Mutations in a minibinder designed against a Variovorax DUF1488 protein

The target was a DUF1488 family protein from Variovorax, possibly a single domain of it, with this sequence: MTEAIYCFDTATVRFAIYPDGPEGDRVVAEISEDPLRDLFGADGGGDTLVAAYQAHRATIDALALERHHEAPCHPVLLETHDFEMAGAHAD

The starting design was an 88-residue minibinder: HINRRRFREVLRRLFSTFRRAPSLRPEDFTDRELFANVRAWLREHGVTGVPDVVLARGAAQIRRILAGEETDVERAVRDVDRALRRAA

In silico complex, binder last:
């Protein structure tokens, strides 16, 4: 079940997360094509970007949710640097 | 010189993508974003030269699909294909 759409205007994949289940609040977020290509293996057009998101959904959704909780009124847009820092700060 | 079989096939794939994304809603997209997605998706799959009015008709069908007002992808494809025939 695909839950993401590639947005050509912004070169992002847009998706929604339901941390409290489908009848709870939802978080709409985006991930740039750059990390999808550089970190998650996308190697073609928009459908490959969506596929890369879906294949790594657990990781991407978790970070998007973390960013949302840090700044709830700010749109979530994940860039490559968001993933470079996520692993580097593990103690 | 538009390959109408390819045009319908590509639209079917695009509309199905939106049909299968129930977590996203019509308000999550502007009309400009939907128009751009129709145009770029077609171009990405080798379909160019589609008139703007037909692209706008495709975007309108996507919005109806997202809103749950259109549940039959083939009917939506036929509507946009008819618009292409009239514009050609």

The site on the target comprised the N-terminal stretch from M1 to T10, including a strand at I5 to C7, further strand residues R14 to A16 and V28, loop residues Y18 and R26, and a patch from G45 to D47. The binder faced it with helix 1, helix 2 and the loop between them. All structures and binding effects were computed rather than measured. Each trial mutated the best design so far, the incumbent, and was compared with it.

Trial 1 combined L24S and N37F. Binder loop residue L24 had packed against target A4, I5, R14 and F15, while N37 in helix 2 had hydrogen-bonded to the backbone of target Y6 and F8. The pair was predicted to weaken binding greatly. The variant could not be placed reliably, so lost nonpolar packing and lost hydrogen bonds both remained possible causes.

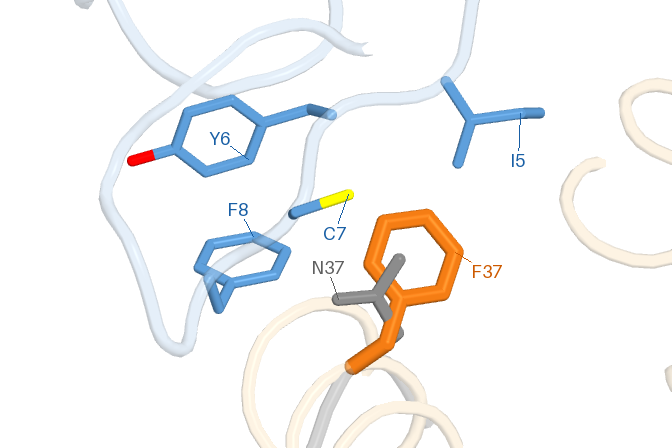
N37F laid onto the earlier design's pose near target Y6 and F8, with the old side chain gray, the new one orange and target residues blue. In every panel, a dashed line is a polar contact in that particular model; the text goes by what most predictions agree on, which may be fewer bonds.

Trial 2 paired N37I, which removed the same hydrogen-bonding amide, with V47L, at a binder loop position without steady target contact. Predicted affinity declined from that of the incumbent. No dependable pose emerged. An isoleucine side chain cannot form hydrogen bonds, which may have mattered, although V47L could also have contributed.

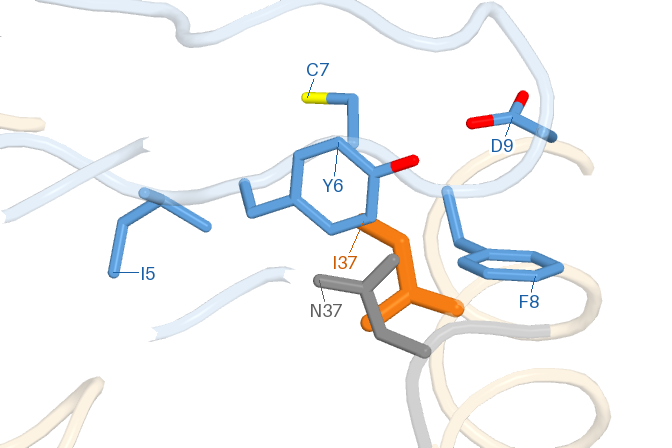
N37I beside target residues I5 to D9.

Trial 3 introduced S23F and N37R. The backbone of binder loop residue S23 had hydrogen-bonded to target Y18 and R26, and N37 to target Y6 and F8. Computed binding was much weakened relative to the incumbent. The binding geometry was uncertain, but either bulky replacement might have crowded a space suited to a shorter side chain.

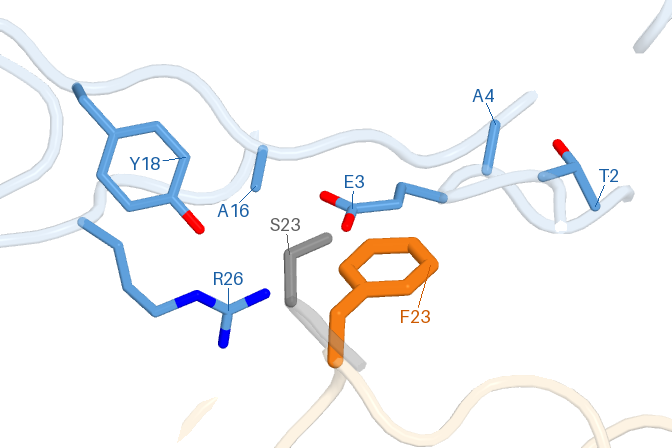
S23F near target E3, A16, Y18 and R26.

Trial 4 tested R25D in the binder loop, where R25 had rested against target R26 despite their shared positive charge. With R25D in place, predicted binding was far weaker than for the incumbent. Simple charge pairing would have suggested the opposite, and there was no trustworthy pose to explain the result.

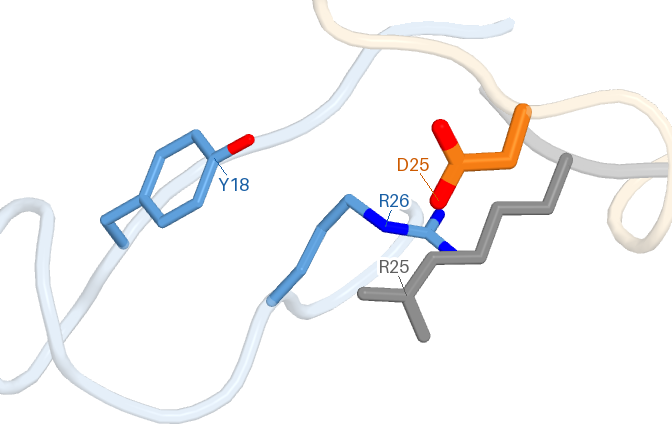
R25D with target Y18 and R26.

Trial 5 combined F18V in helix 1 with E44N in helix 2. F18 had touched target I5, while E44 had lain against target G45 and hydrogen-bonded to the G46 backbone. These mutations were predicted to weaken binding. The new contacts could not be established, though either shorter side chain may have fallen out of reach of its partner.

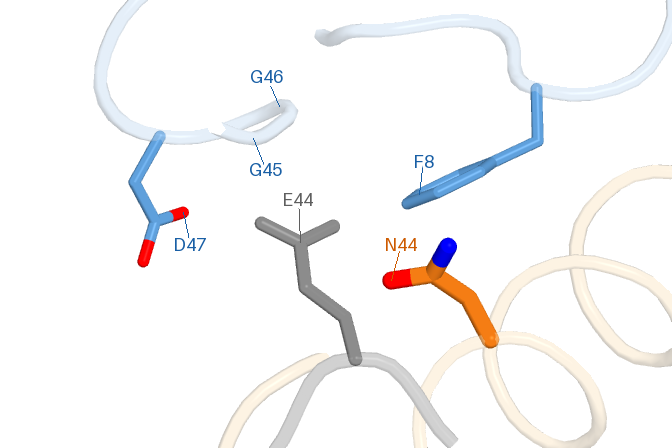
E44N near target F8, G45, G46 and D47.

Trial 6 made A40G in helix 2, where the alanine methyl group had packed against target F8. Predicted affinity showed a large improvement over the incumbent, and A40G was carried forward. G40 only grazed F8, and binder N37 lost its packing there, but binder T17 gained contact with target I5 and binder A36 with target D9. Removing the methyl group may have let the helices settle more favorably, outweighing glycine's usual cost to helix stability and a closer approach of binder E33 to the like-charged D9.

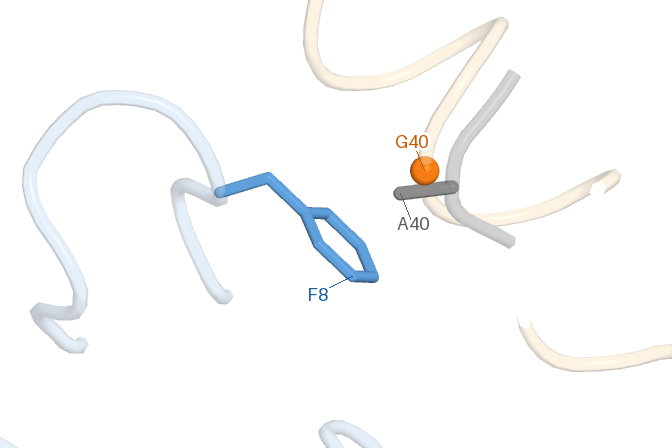
A40G beside target F8.

Trial 7 added F29Y and H45K to the A40G design. Binder loop residue F29 had packed against target I5 and R14, and H45 in helix 2 had scarcely reached target D47. Modelled binding was greatly weakened relative to the incumbent. K45 formed a salt bridge with D47, but Y29 and binder A21 both lost contact with I5. The added hydroxyl may have suited that nonpolar patch poorly, although the two effects were not separated.

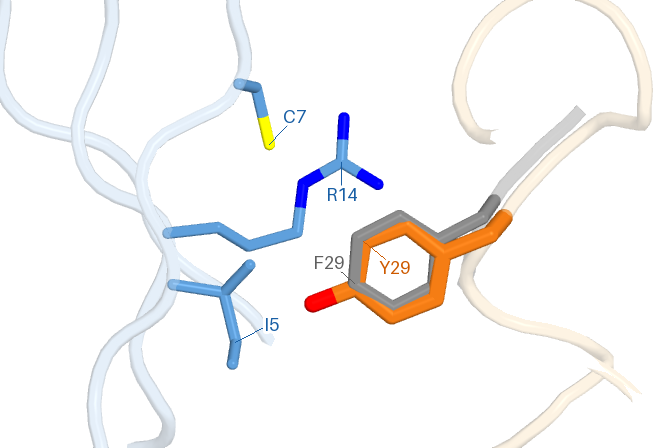
F29Y with target I5, C7 and R14.

Trial 8 tested L24H, replacing a loop leucine that then touched target I5, R14, F15 and V28. With L24H in place, predicted binding was about the same as for the incumbent, which was retained. H24 kept the first three contacts and hydrogen-bonded to the backbone of target E3. That bond may have offset the loss of V28 and of the contacts that binder T17 and A21 had made with I5.

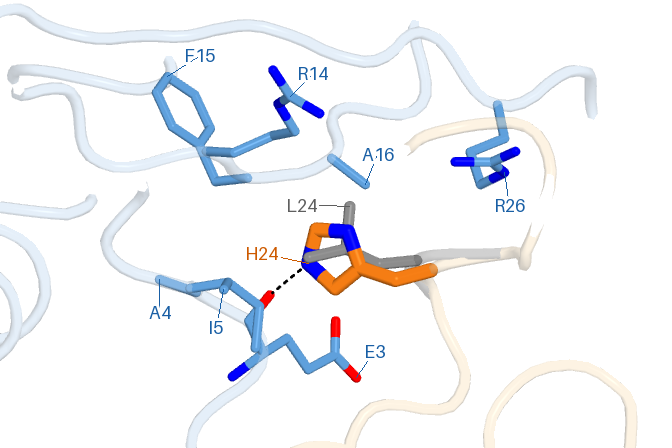
L24H among target E3, I5, R14 and F15.

Trial 9 made S23W in the loop, where serine had hydrogen-bonded to target Y18 and, through its backbone, to target R26. The mutation was predicted to weaken binding. W23 kept the R26 bond, added one to the target E3 backbone and packed against target R14, F15, A16 and V28. However, it lost Y18, and binder A21 and F29 lost target I5, suggesting that the large ring made its contacts at the expense of better ones.

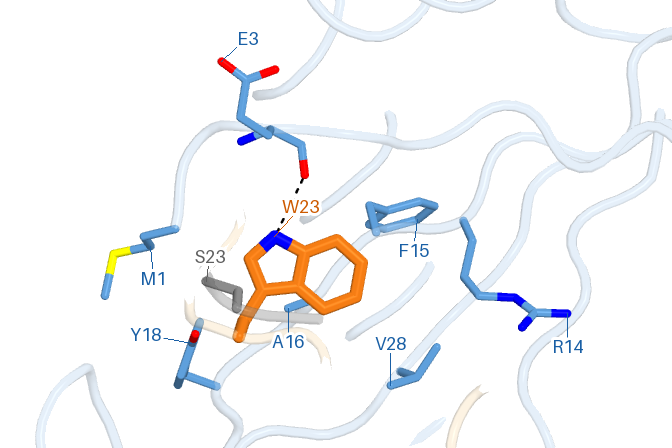
S23W among target E3, R14, F15, A16, Y18 and V28.

Trial 10 introduced F18K at the helix 1 position that lay against target I5. Predicted affinity declined steeply from that of the incumbent. K18 still touched I5, but binder N37 lost its hydrogen bond to target F8, and binder T17 and A36 lost their packing. A charge beside the nonpolar I5 may have shifted the wider interface.

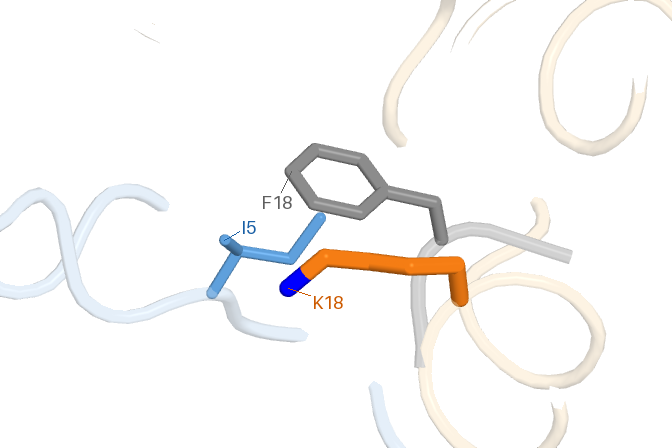
F18K beside target I5.

Trial 11 tested N37I alone, replacing the helix 2 amide that bonded to the backbone of target Y6 and F8. Computed binding was much weakened relative to the incumbent. I37 touched target C7 and made neither hydrogen bond. Covering polar backbone groups without giving them a partner is generally costly, and probably was here.

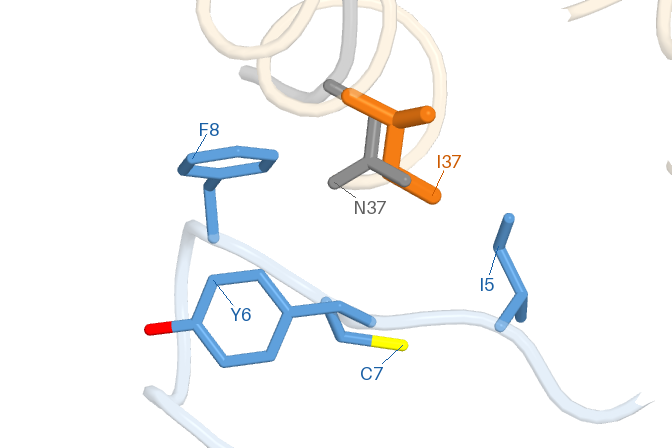
N37I with target I5, Y6, C7 and F8.

Trial 12 combined F29E and W41Y. Binder F29 had packed against target I5 and R14, and W41 in helix 2 against target F8 and D47. With both in place, predicted binding was far weaker than for the incumbent. E29 exchanged its packing for a salt bridge with R14, whereas Y41 kept both contacts and added a hydrogen bond to D47. Binder T17 and A21 also left I5, making reduced coverage of that residue a plausible cause.

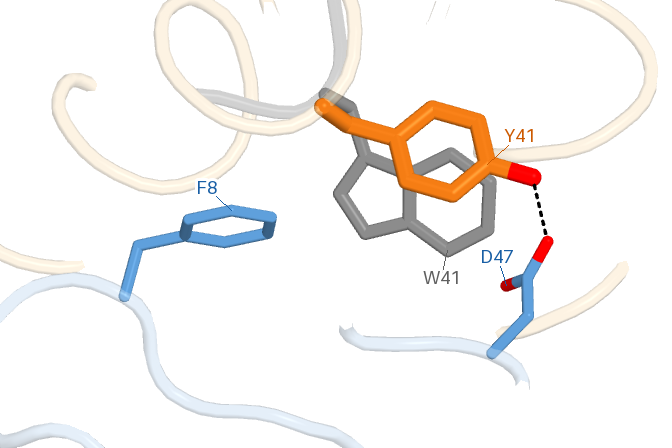
W41Y with target F8 and D47.

Trial 13 paired R20H with W41Y. R20 in helix 1 had only brushed target T2 and E3, while W41 had rested on target F8 and D47. The pair was predicted to strengthen binding, and both mutations joined A40G in the incumbent. H20 made marginal contact with target M1 and T2, and Y41 again hydrogen-bonded to D47 while keeping its packing. Binder L24 and N37 regained packing on target A4 and F8, respectively. The tyrosine bond offered a likely explanation, although neither mutation was tested alone. The result also pointed to F29E as the probable liability in the preceding trial.

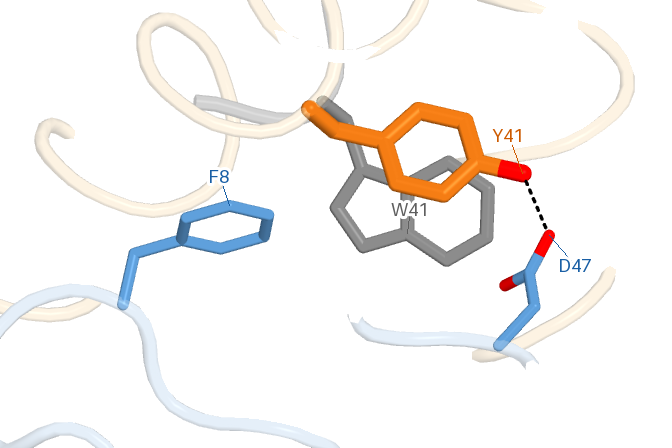
W41Y beside target F8 and D47.

Trial 14 made R32H in helix 2, where arginine had packed against target D9 and formed a salt bridge with it. Predicted affinity showed no real departure from the incumbent, and the mutation was not kept. H32 hydrogen-bonded to D9, suggesting that another polar partner could stand in for the charge pair.

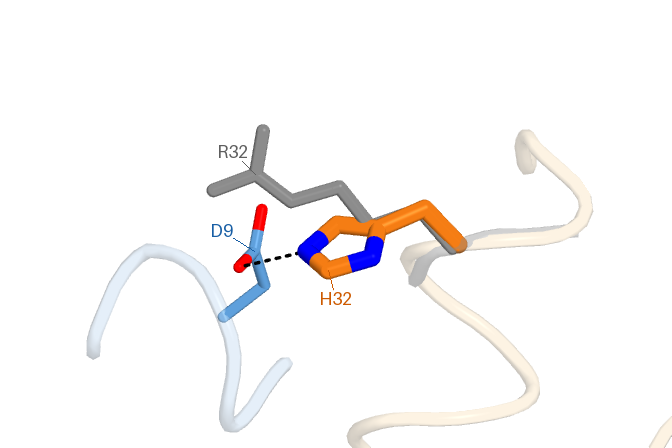
R32H beside target D9.

Trial 15 tested F18Q at the helix 1 contact with target I5. Computed binding was essentially unchanged relative to the incumbent, so F18 stayed. Q18 still touched I5, although binder R32 and A36 lost packing against target D9. An aromatic ring thus seemed dispensable here, and the earlier lysine result, obtained on a different incumbent, may have reflected its charge.

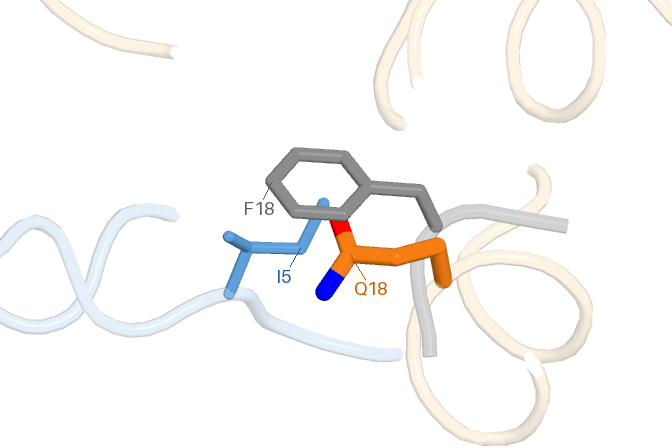
F18Q beside target I5.

Trial 16 combined F18I and L24I. F18 had touched target I5, and L24 had touched target A4, I5, R14 and F15. With both isoleucines in place, predicted binding was weaker than for the incumbent. I18 maintained its contact, but I24 reached only I5 and F15. Branching close to the backbone may have fitted position 24 less well, though a cost at position 18 could not be excluded.

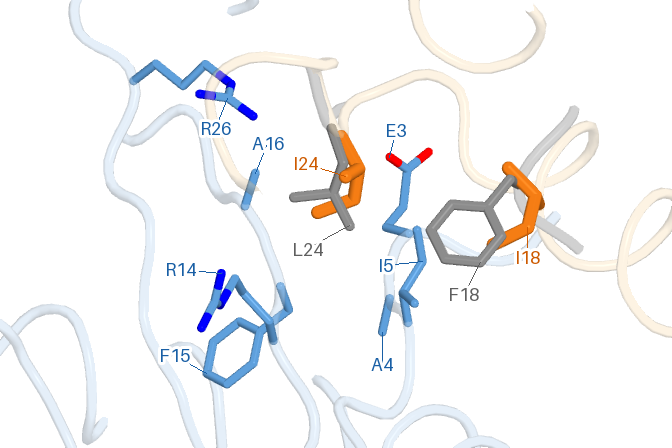
L24I and F18I near target A4, I5, R14 and F15.

Trial 17 introduced N37L where asparagine had packed against target F8 and bonded to the Y6 and F8 backbone. The mutation was predicted to weaken binding greatly. L37 touched target I5 and F8 without those bonds, and binder A21, L24 and F29 lost contact with target I5, R14 and C7, respectively. Because leucine resembles asparagine in shape, the result implicated the missing polar amide.

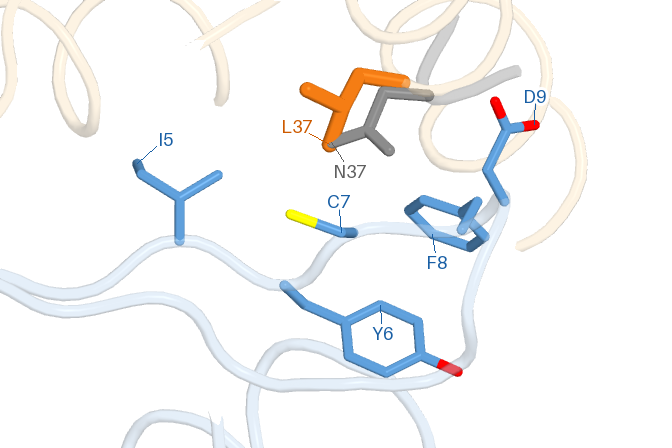
N37L alongside target residues I5 to D9.

Trial 18 paired H20Q with N37F. Binder H20 had skimmed target M1 and T2, and N37 had held the backbone of target Y6 and F8. Predicted affinity declined from that of the incumbent. Q20 remained peripheral, while F37 packed against target I5, Y6 and F8. The ring's packing probably failed to replace the hydrogen bonds, although the share due to H20Q was unknown.

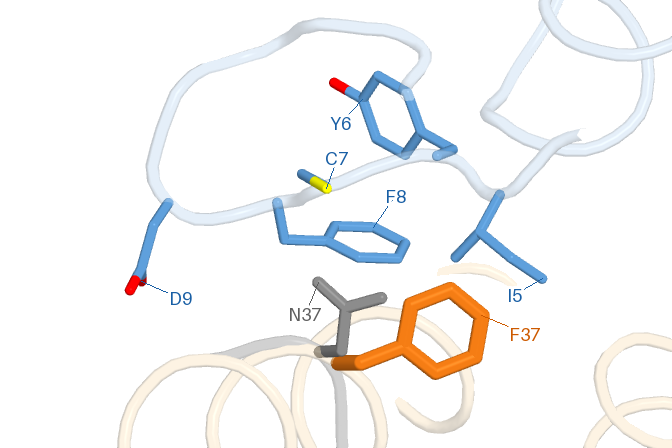
N37F alongside target residues I5 to D9.

Trial 19 tested L24Y at the loop position that contacted target A4, I5, R14 and F15. Modelled binding was weakened relative to the incumbent. Y24 hydrogen-bonded to the backbone of target E3 and R14 but lost A4 and F15, and binder A21, R25 and F29 also lost packing. Tyrosine, being larger than the tolerated histidine, may have displaced the loop.

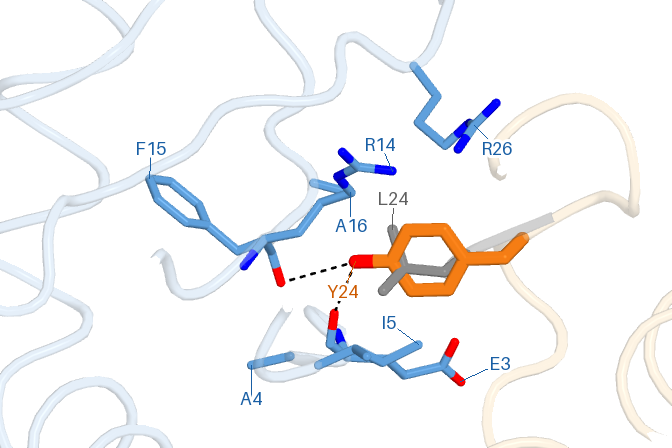
L24Y among target E3, A4, I5, R14 and F15.

The best design overall was that of trial 13, which carried R20H, A40G and W41Y and was predicted to bind far better than the starting design. Its sequence was: HINRRRFREVLRRLFSTFRHAPSLRPEDFTDRELFANVRGYLREHGVTGVPDVVLARGAAQIRRILAGEETDVERAVRDVDRALRRAA

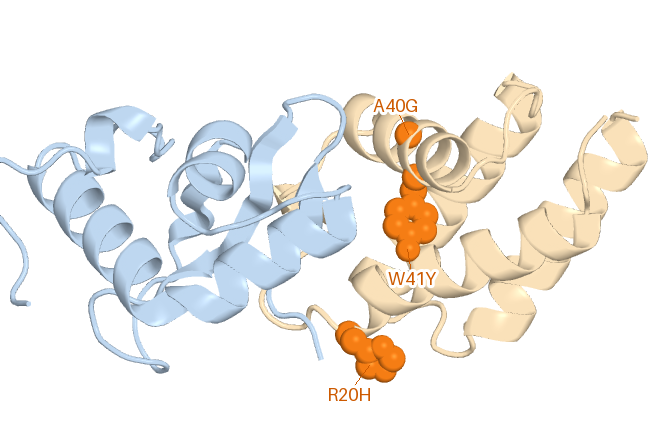
The final complex, with the target pale blue, the binder pale orange and the side chains that differ from the start as orange spheres.

Taken together, the predictions favored a binder that satisfied the backbone of target Y6 and F8 while covering the nonpolar surface around target I5. Asparagine at binder position 37 served the first purpose, and every variant replacing it fared worse. Binder F18, A21, L24 and F29 served the second, with glutamine tolerated at 18 and histidine at 24. Near target F8, the predictions favored glycine at binder position 40, the only isolated gain. Tyrosine at 41, bonded to target D47, was favored in combination with R20H.

Around this core, the predictions favored keeping the binder's small S23 and its R25, with either arginine or histidine at 32 facing target D9. In the final model, binder R13, D28 and E33 also formed salt bridges with target D47, R26 and R14, respectively, though none was varied. Changes to avoid in the binder were nonpolar residues at 37, lysine at 18, aspartate at 25, large aromatic rings at 23 or 24 and, on the evidence of paired mutations only, more polar residues at 29. New hydrogen bonds or salt bridges did not improve predicted binding when they came with lost packing around target I5 by the binder loop.